The target is an HNH domain-containing protein from Negativicutes, possibly a single domain of it.

Target sequence: MVKCERIFPAPASLATEAKKGKNGKYNSGDVIEALKQVFHGKCYICEMQDLQDGEVEHLLPHYDSAYLGRKFDWENLFWSCGHCNRMKNHAEYEGNVIDCCKEDPEEYLNCIYANGEVLVRVRNSSEKARLTAQLISNAFNQTNTGIRKNATTIRKQDLQQEMTTFFQQLGVYQKDKTNVAKRKVAARLRTKTAFAAFKRDYIRAHQSEYPEFQEYV

Starting binder sequence: MTLMEEYKFLDTKAFKLWQASGRKDQELNDFKEEAREMAGGAGKKPSADDQKEIDRLKAEVAVADEKFDFWDEKREKVKKEAKEKGLIN

This is the structural model for those sequences.
Amino acid sequence: MVKCERIFPAPASLATEAKKGKNGKYNSGDVIEALKQVFHGKCYICEMQDLQDGEVEHLLPHYDSAYLGRKFDWENLFWSCGHCNRMKNHAEYEGNVIDCCKEDPEEYLNCIYANGEVLVRVRNSSEKARLTAQLISNAFNQTNTGIRKNATTIRKQDLQQEMTTFFQQLGVYQKDKTNVAKRKVAARLRTKTAFAAFKRDYIRAHQSEYPEFQEYV
Amino acid sequence: MTLMEEYKFLDTKAFKLWQASGRKDQELNDFKEEAREMAGGAGKKPSADDQKEIDRLKAEVAVADEKFDFWDEKREKVKKEAKEKGLIN
């Protein structure tokens, strides 16, 4: 999870559809396009890109239109994969997931990929940070059903592929130290890239090896 | 064009060129893996025909990298100016 910049004004359909109450639509084309722009086409939780199952997600649940203010609140709408949306469907997460448009998740979380294993640690004792870390970890580790096992496996494989590519680009830079090799690594560290938190945290954890990349994280 | 409009333009252009460079890197790496398997596994030399294709793909990567590098250097200069003026963090 990385910080994203919410765009304004809110998509116009939200105000129009809110007048219809429970029959209003929060996922019109303008909302979807705006969310894809804000979140760079990534799930805001696991950061997987090019989602086949991308959904408009409510940070605070509206409980089947019981909270119409939440349903149509632009600042409560996020871009998510269906896997993470289902993982978040648990009462303990209400009010306990970091809003990556208002806070910087990388101040609270440490995303680690090592030896094919995914670990999400907290940087503080915040309940919100602990539950957000748990939610992200579940996206890559939870296998308690066949469907969840497949979706979890796909996310872990995609993360493994991105981390492999990232380490290969670091190796290219270390060999030759060219400006273009440095820029290619720096571009891959941007928050709009897939699984950015894991790559950025790797650079932060290796400050003595990569001092020249610390400015990009 | 304002400084921020210029930055947003360069940011989008450089990012698209980075994505294009990444696709060429992947195409090269996929072919190298196939050529290695066809030659009998790790440490084996590609066939002469496969080596010619590897060299052609390397040249395409170099062209994509040069385009990315040129526009990303422009982007970085404008980003520094925008930061100095307090327009971005």

Every structure and outcome here reflects how a predictive model sees the interface, and none is a laboratory measurement.

Problem: The starting binder is our first reference. Its Phe15, on helix 1, rests against target Lys192 and Thr193, and its Glu76, on helix 2, forms a salt bridge with target Arg183. What does p.Phe15Tyr/p.Glu76Gln do?

Solution: The pair is expected to hurt badly, and the binder can no longer be placed reliably on the target. The added hydroxyl may fit poorly, or the lost charge may matter; this design cannot separate the two.

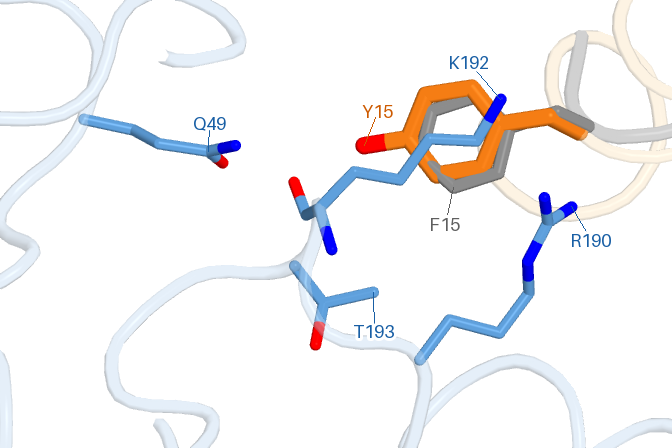
Mutation p.Phe15Tyr overlaid on the reference pose, with the old side chain in gray, the new one in orange and target Gln49, Arg190, Lys192 and Thr193 in blue. Throughout, dashed lines are the polar contacts of just the one model drawn; the text follows the consensus of the predictions, so the two can differ.

Problem: Binder Glu73, on helix 2, lies against target Arg183 without forming a salt bridge. How does the neutral amide of p.Glu73Gln fare?

Solution: It is computed to be favorable, and this design becomes the reference. Gln73 leans on the same arginine, so the charge seems dispensable here, though the contacts do not explain the gain.

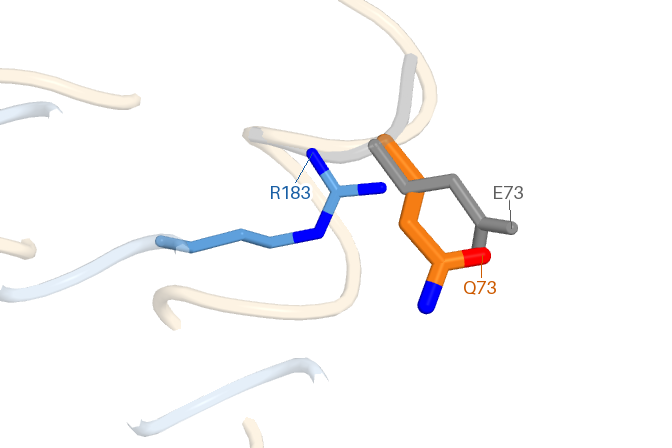
Mutation p.Glu73Gln beside target Arg183.

Problem: On binder helix 2, Asp69 touches target Val180 and pairs with target Arg183, while binder Arg75 sits near the like charge of target Arg190. What follows from p.Asp69Glu/p.Arg75Tyr?

Solution: Together they are expected to enhance affinity, and both enter the reference. Glu69 gives up the salt bridge but hydrogen-bonds to target Asn179 and the Val180 backbone, packing against both residues. Tyr75 lies against target Arg190 and hydrogen-bonds to it. Relief of repulsion, the longer reach of glutamate, or both could be responsible.

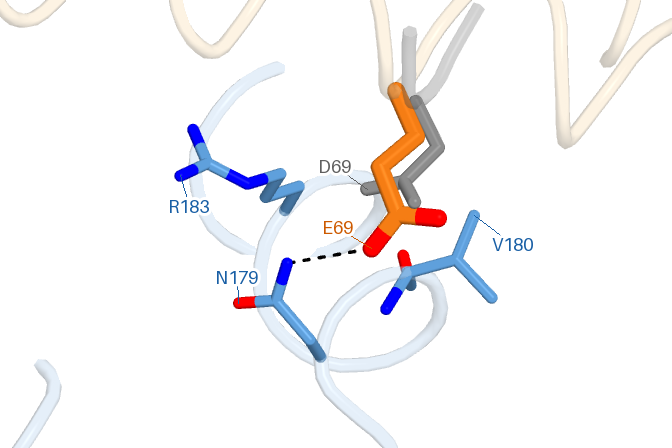
Mutation p.Asp69Glu with target Asn179, Val180 and Arg183.

Problem: In the reference, Ser21 on helix 1 only grazes target Lys184. What happens when p.Ser21Tyr puts a ring there?

Solution: The calculation strongly disfavors it and finds no dependable binding arrangement. Tyrosine is probably too bulky for the space that serine occupies.

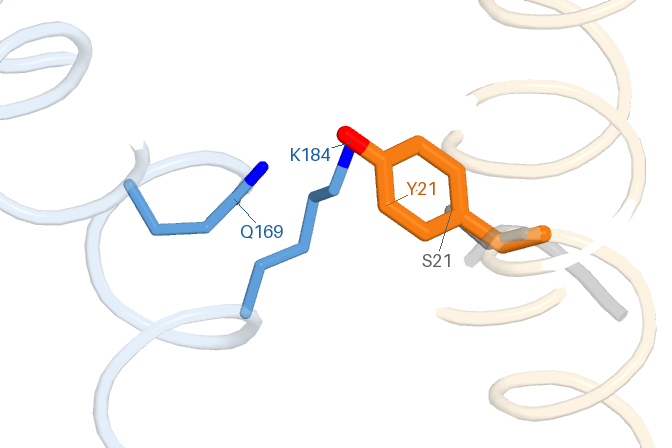
Mutation p.Ser21Tyr overlaid on the reference pose, near target Gln169 and Lys184.

Problem: Binder Phe68, on helix 2, nestles against target Arg183, Lys184 and Ala187. How does a smaller hydrophobic residue, p.Phe68Val, compare?

Solution: Valine is expected to reduce affinity sharply, leaving the binder's position uncertain. Arginine and lysine have long hydrocarbon stems that a ring can cover, and a short, branched side chain likely cannot span them.

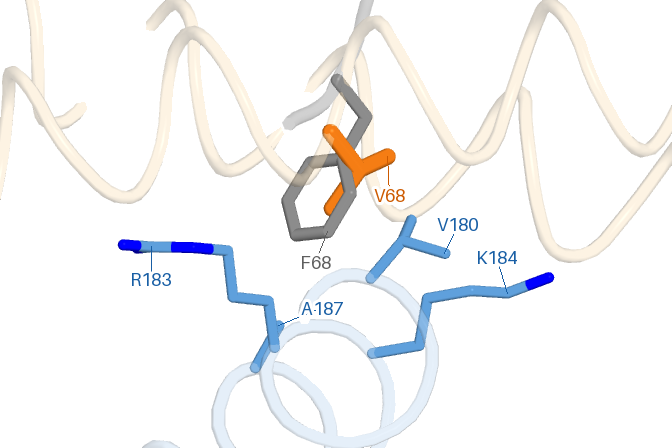
Mutation p.Phe68Val on the reference pose, with target Val180, Arg183, Lys184 and Ala187.

Problem: Binder Phe15 covers target Lys192 and Thr193, and binder Phe68 covers target Arg183, Lys184 and Ala187. What of an acid at one and a flexible chain at the other, p.Phe15Asp/p.Phe68Met?

Solution: This design is computed to be very unfavorable, and no convincing complex emerges. Aspartate could in principle pair with lysine, and methionine is still hydrophobic, but together they apparently fail to replace the rings' packing.

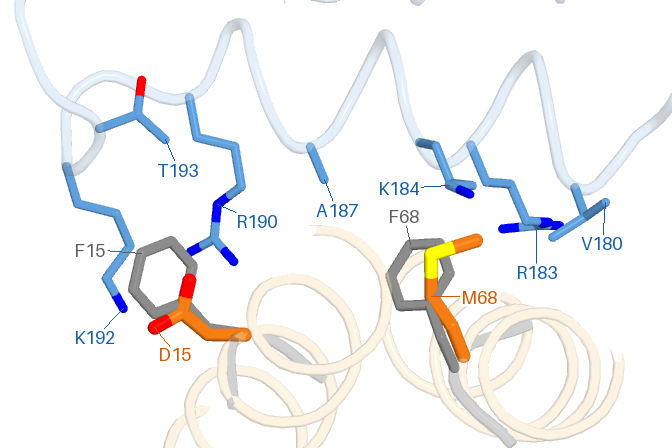
Mutations p.Phe15Asp/p.Phe68Met on the reference pose, with target residues including Arg183, Ala187, Lys192 and Thr193.

Problem: Suppose the same phenylalanines, facing target Lys192 and Thr193 and the patch around target Ala187, both become aliphatic. Where does p.Phe15Ile/p.Phe68Leu land?

Solution: It too is expected to hurt greatly, with no trustworthy placement. Hydrophobicity alone seems insufficient, and at least one site probably needs the size or flat shape of phenylalanine.

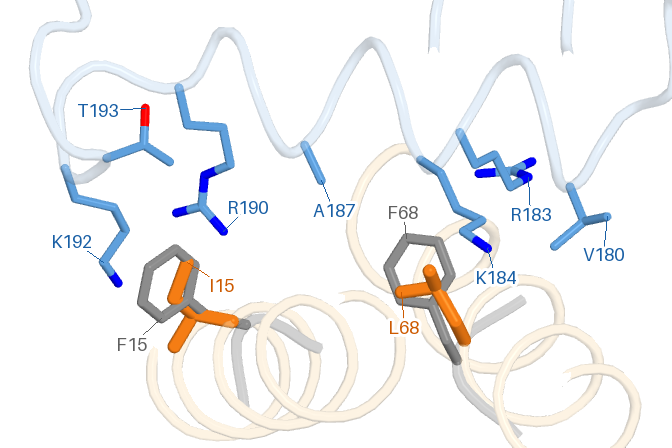
Mutations p.Phe15Ile/p.Phe68Leu on the reference pose, with target residues including Lys184, Ala187, Lys192 and Thr193.

Problem: Binder Asp11, on helix 1, makes salt bridges with target Arg190 and Lys192. What is the effect of the extra methylene in p.Asp11Glu?

Solution: The mutation is heavily disfavored by the calculation. Glu11 keeps the salt bridges and adds packing against target Arg190, while binder Tyr75 loses its hydrogen bond to that arginine. The longer acid may disturb the local geometry, but the contacts hardly account for so large a drop.

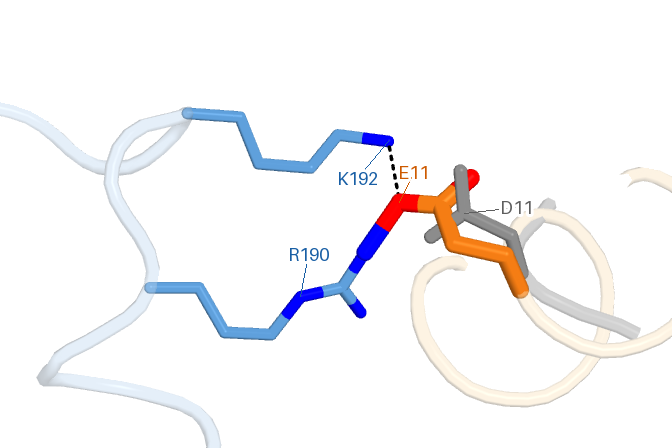
Mutation p.Asp11Glu with target Arg190 and Lys192.

Problem: Binder Tyr75 packs and hydrogen-bonds with target Arg190, and its neighbor Glu76 pairs with target Arg183. What if ring and acid trade places, as in p.Tyr75Asp/p.Glu76Trp?

Solution: The exchange is expected to reduce affinity by a wide margin. Asp75 scarcely reaches target Arg190, and Trp76 settles against target Tyr216. That new contact presumably cannot repay the interactions lost at the arginines.

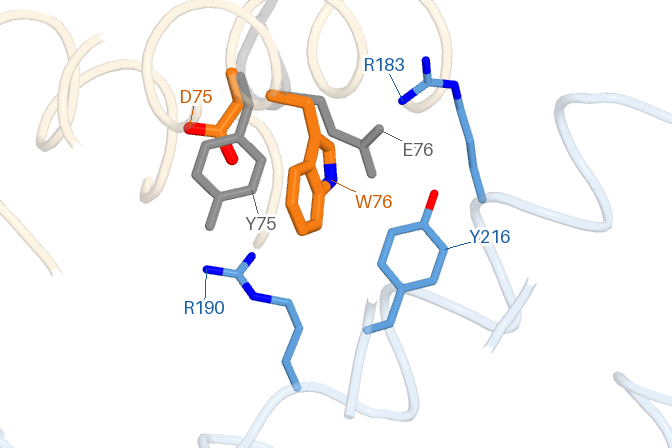
Mutations p.Tyr75Asp/p.Glu76Trp with target Arg183, Arg190 and Tyr216.

Problem: Binder Asp72, on helix 2, lies against target Arg183 in a salt bridge, and binder Tyr75 holds target Arg190 by packing and a hydrogen bond. How does p.Asp72Asn/p.Tyr75Trp do?

Solution: The combination is computed to be strongly unfavorable. Asn72 only brushes target Arg183, and Trp75 keeps the packing without the hydrogen bond. Binder Glu69 abandons its hydrogen bonds to pair with target Arg183, and binder Phe68 slips off target Ala187. The missing charge may be rearranging this region, though neither mutation is tested alone.

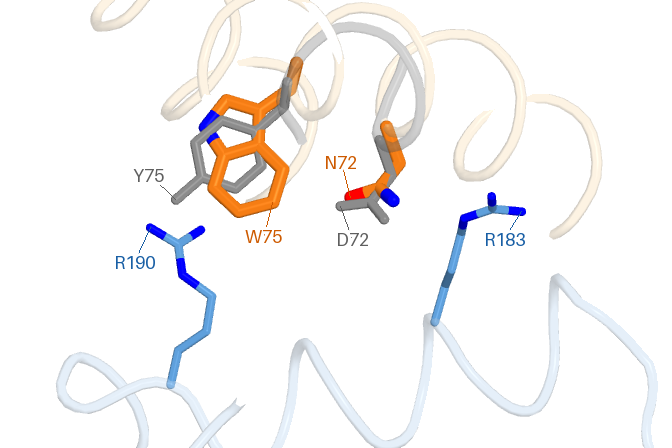
Mutations p.Asp72Asn/p.Tyr75Trp with target Arg183 and Arg190.

Problem: Binder Glu69 hydrogen-bonds to target Asn179 and the Val180 backbone. What does reversing its charge with p.Glu69Lys bring?

Solution: Lysine is expected to hurt severely, and the prediction settles on no clear binding mode. Its charged side chain cannot accept hydrogen bonds, and nearby target Arg183 probably repels it.

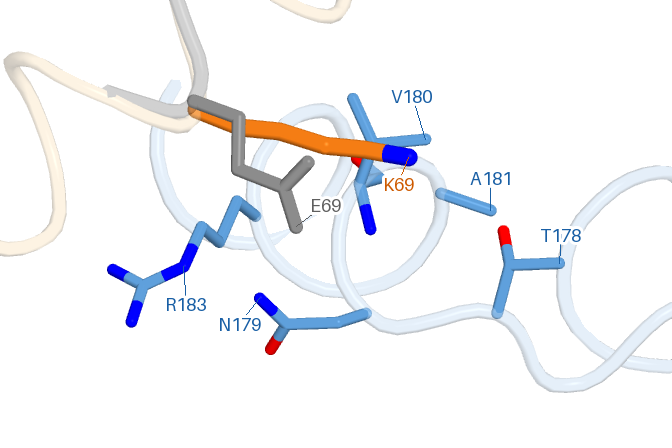
Mutation p.Glu69Lys on the reference pose, with target residues including Asn179, Val180 and Arg183.

Problem: On binder helix 1, Trp18 contacts target Ala187, Arg188 and Thr193 and hydrogen-bonds to the backbone of target Lys184, whose side chain pairs with binder Asp25. What comes of p.Trp18Phe/p.Asp25Gln?

Solution: The calculation disfavors this design, though less severely than the previous one. Phe18 packs with target Lys184, Ala187 and Arg188 but loses Thr193 and the hydrogen bond, and Gln25 hardly meets the lysine. Binder Phe15 gains contact with target Arg190, while binder Glu69 loses its backbone hydrogen bond. The smaller ring, the missing salt bridge or both may be the cost.

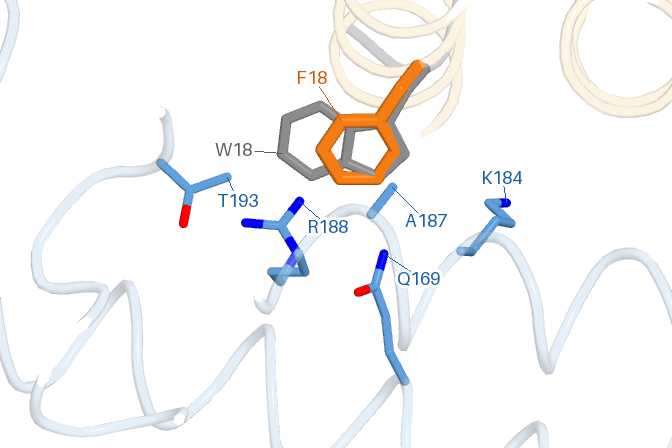
Mutation p.Trp18Phe with target Gln169, Lys184, Ala187, Arg188 and Thr193.

Problem: Binder Asp25 pairs with target Lys184, and binder Glu69 bonds to target Asn179 and Val180. How do more hydrophobic residues, p.Asp25Tyr/p.Glu69Leu, serve?

Solution: They are expected to reduce affinity greatly. Tyr25 merely skims target Val172 and Lys184, and Leu69 retains only packing with target Val180. Binder Trp18 and Glu76 gain some packing, while binder Phe68, Gln73 and Tyr75 lose some. The polar interactions seem to be worth more than what replaces them.

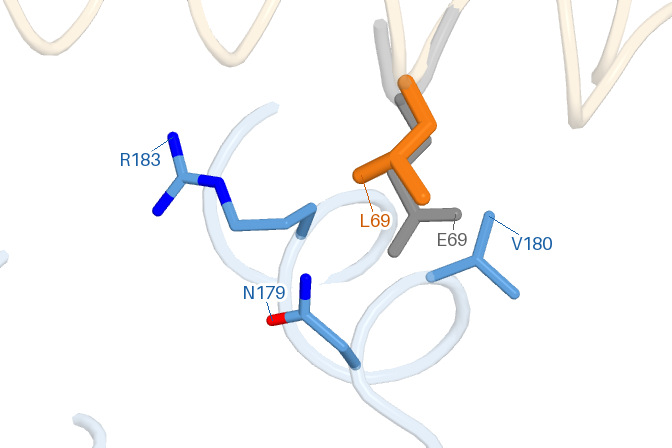
Mutation p.Glu69Leu with target Asn179, Val180 and Arg183.

Problem: Now take binder Asp25, the salt-bridge partner of target Lys184, by itself. What does p.Asp25Lys do?

Solution: The reversal is computed to be highly unfavorable, and the binder finds no reliable seat. An attraction has likely become a repulsion between lysines.

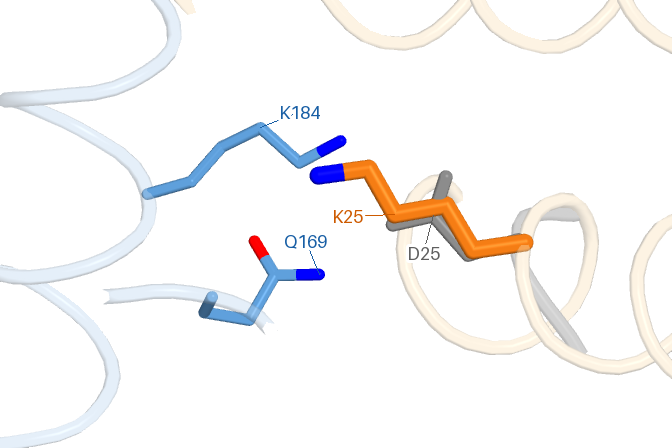
Mutation p.Asp25Lys on the reference pose, near target Gln169 and Lys184.

Problem: Binder Phe15 touches target Lys192 and Thr193, while binder Phe68 touches target Arg183, Lys184 and Ala187. With so many polar neighbors, how does p.Phe15Tyr/p.Phe68Glu fare?

Solution: It is strongly disfavored by the calculation, which yields no well-defined complex. Blame cannot be divided, but the result agrees with p.Phe68Val in suggesting that position 68 needs a broad nonpolar surface, even among positive charges.

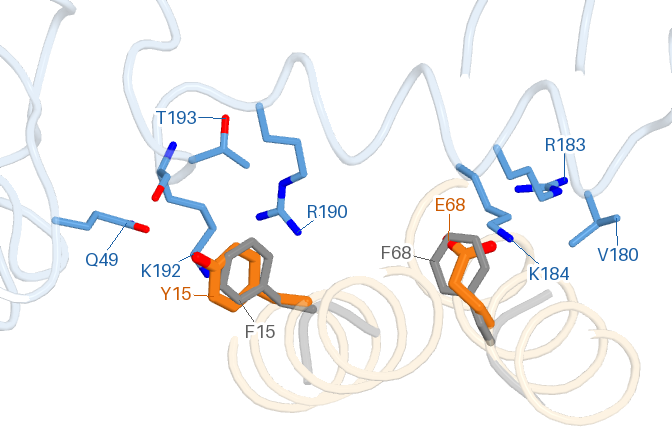
Mutations p.Phe15Tyr/p.Phe68Glu on the reference pose, with target residues including Arg183, Lys184, Lys192 and Thr193.

Problem: Binder Gly22, on helix 1, has no consistent contact with the target, and binder Tyr75 packs and hydrogen-bonds with target Arg190. What results from p.Gly22Asp/p.Tyr75Trp?

Solution: These mutations are expected to help, and the design becomes the reference. Asp22 forms a salt bridge with target Arg188, and Trp75 rests on target Arg190 without a hydrogen bond. Binder Phe15 now also reaches that arginine, while binder Trp18 loses its backbone hydrogen bond. The new charge pair is a plausible but unisolated cause. Since Trp75 is tolerated here, suspicion for the earlier loss with p.Asp72Asn/p.Tyr75Trp shifts toward Asn72.

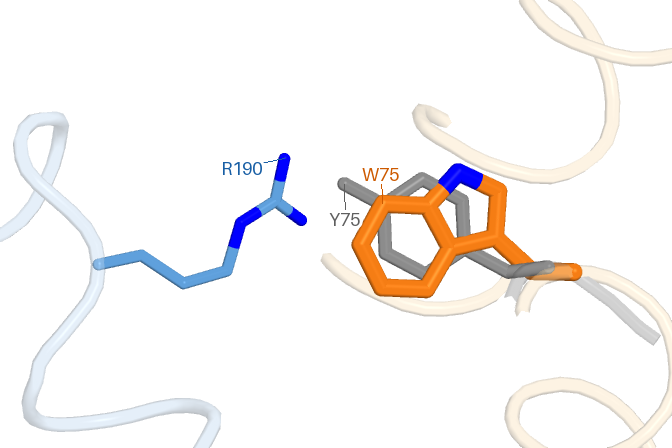
Mutation p.Tyr75Trp beside target Arg190.

Problem: Binder Asp11 bridges target Arg190 and Lys192, and binder Trp18 lies over target Ala187, Arg188 and Thr193. What about p.Asp11Gln/p.Trp18Tyr?

Solution: This pair is expected to reduce affinity steeply. Gln11 touches target Arg190 but makes no salt bridges. Tyr18 packs with target Lys184, Ala187 and Arg188 and hydrogen-bonds to Arg188, yet misses Thr193, and binder Phe68 loses target Ala187. The lost charge pairing and shifted packing probably outweigh the new bond.

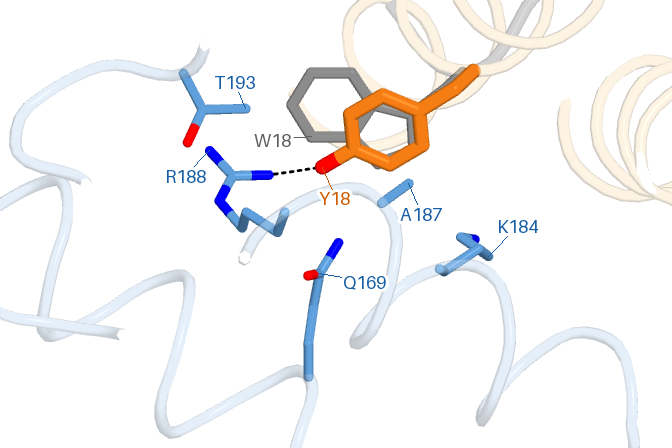
Mutation p.Trp18Tyr with target Gln169, Lys184, Ala187, Arg188 and Thr193.

The best design overall carries p.Gly22Asp/p.Asp69Glu/p.Glu73Gln/p.Arg75Trp. It is computed to be far more favorable than the start, and its interface is predicted with confidence.

Final binder sequence: MTLMEEYKFLDTKAFKLWQASDRKDQELNDFKEEAREMAGGAGKKPSADDQKEIDRLKAEVAVADEKFEFWDQKWEKVKKEAKEKGLIN

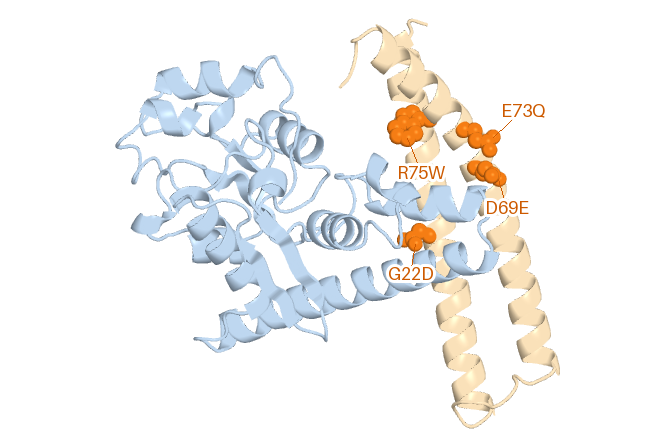
The whole final complex, with the target in pale blue, the binder in pale orange and the side chains that differ from the start as orange spheres.

What, then, does this target want from a binder? The predictions favor acids for its positive charges and aromatic rings for the nonpolar surface between them. Binder Asp11 meets target Arg190 and Lys192, binder Asp22 meets target Arg188, binder Asp25 and Asp65 meet target Lys184, and binder Asp72 and Glu76 meet target Arg183. The favored packing comes from binder Phe15, Trp18 and Phe68, with tyrosine or tryptophan at position 75 against target Arg190. Glutamate at binder position 69 supplies hydrogen bonds, and neutral glutamine is preferred to glutamate at 73, so not every position needs a charge.

The predictions argue against lysine at binder positions 25 and 69, a bulky ring at 21, a small side chain at 68, and even a slightly longer acid at 11. They also disfavor replacing binder Phe15, shrinking Trp18 or removing the charge at 11, 72 or 76, although those warnings rest on paired mutations and are less certain.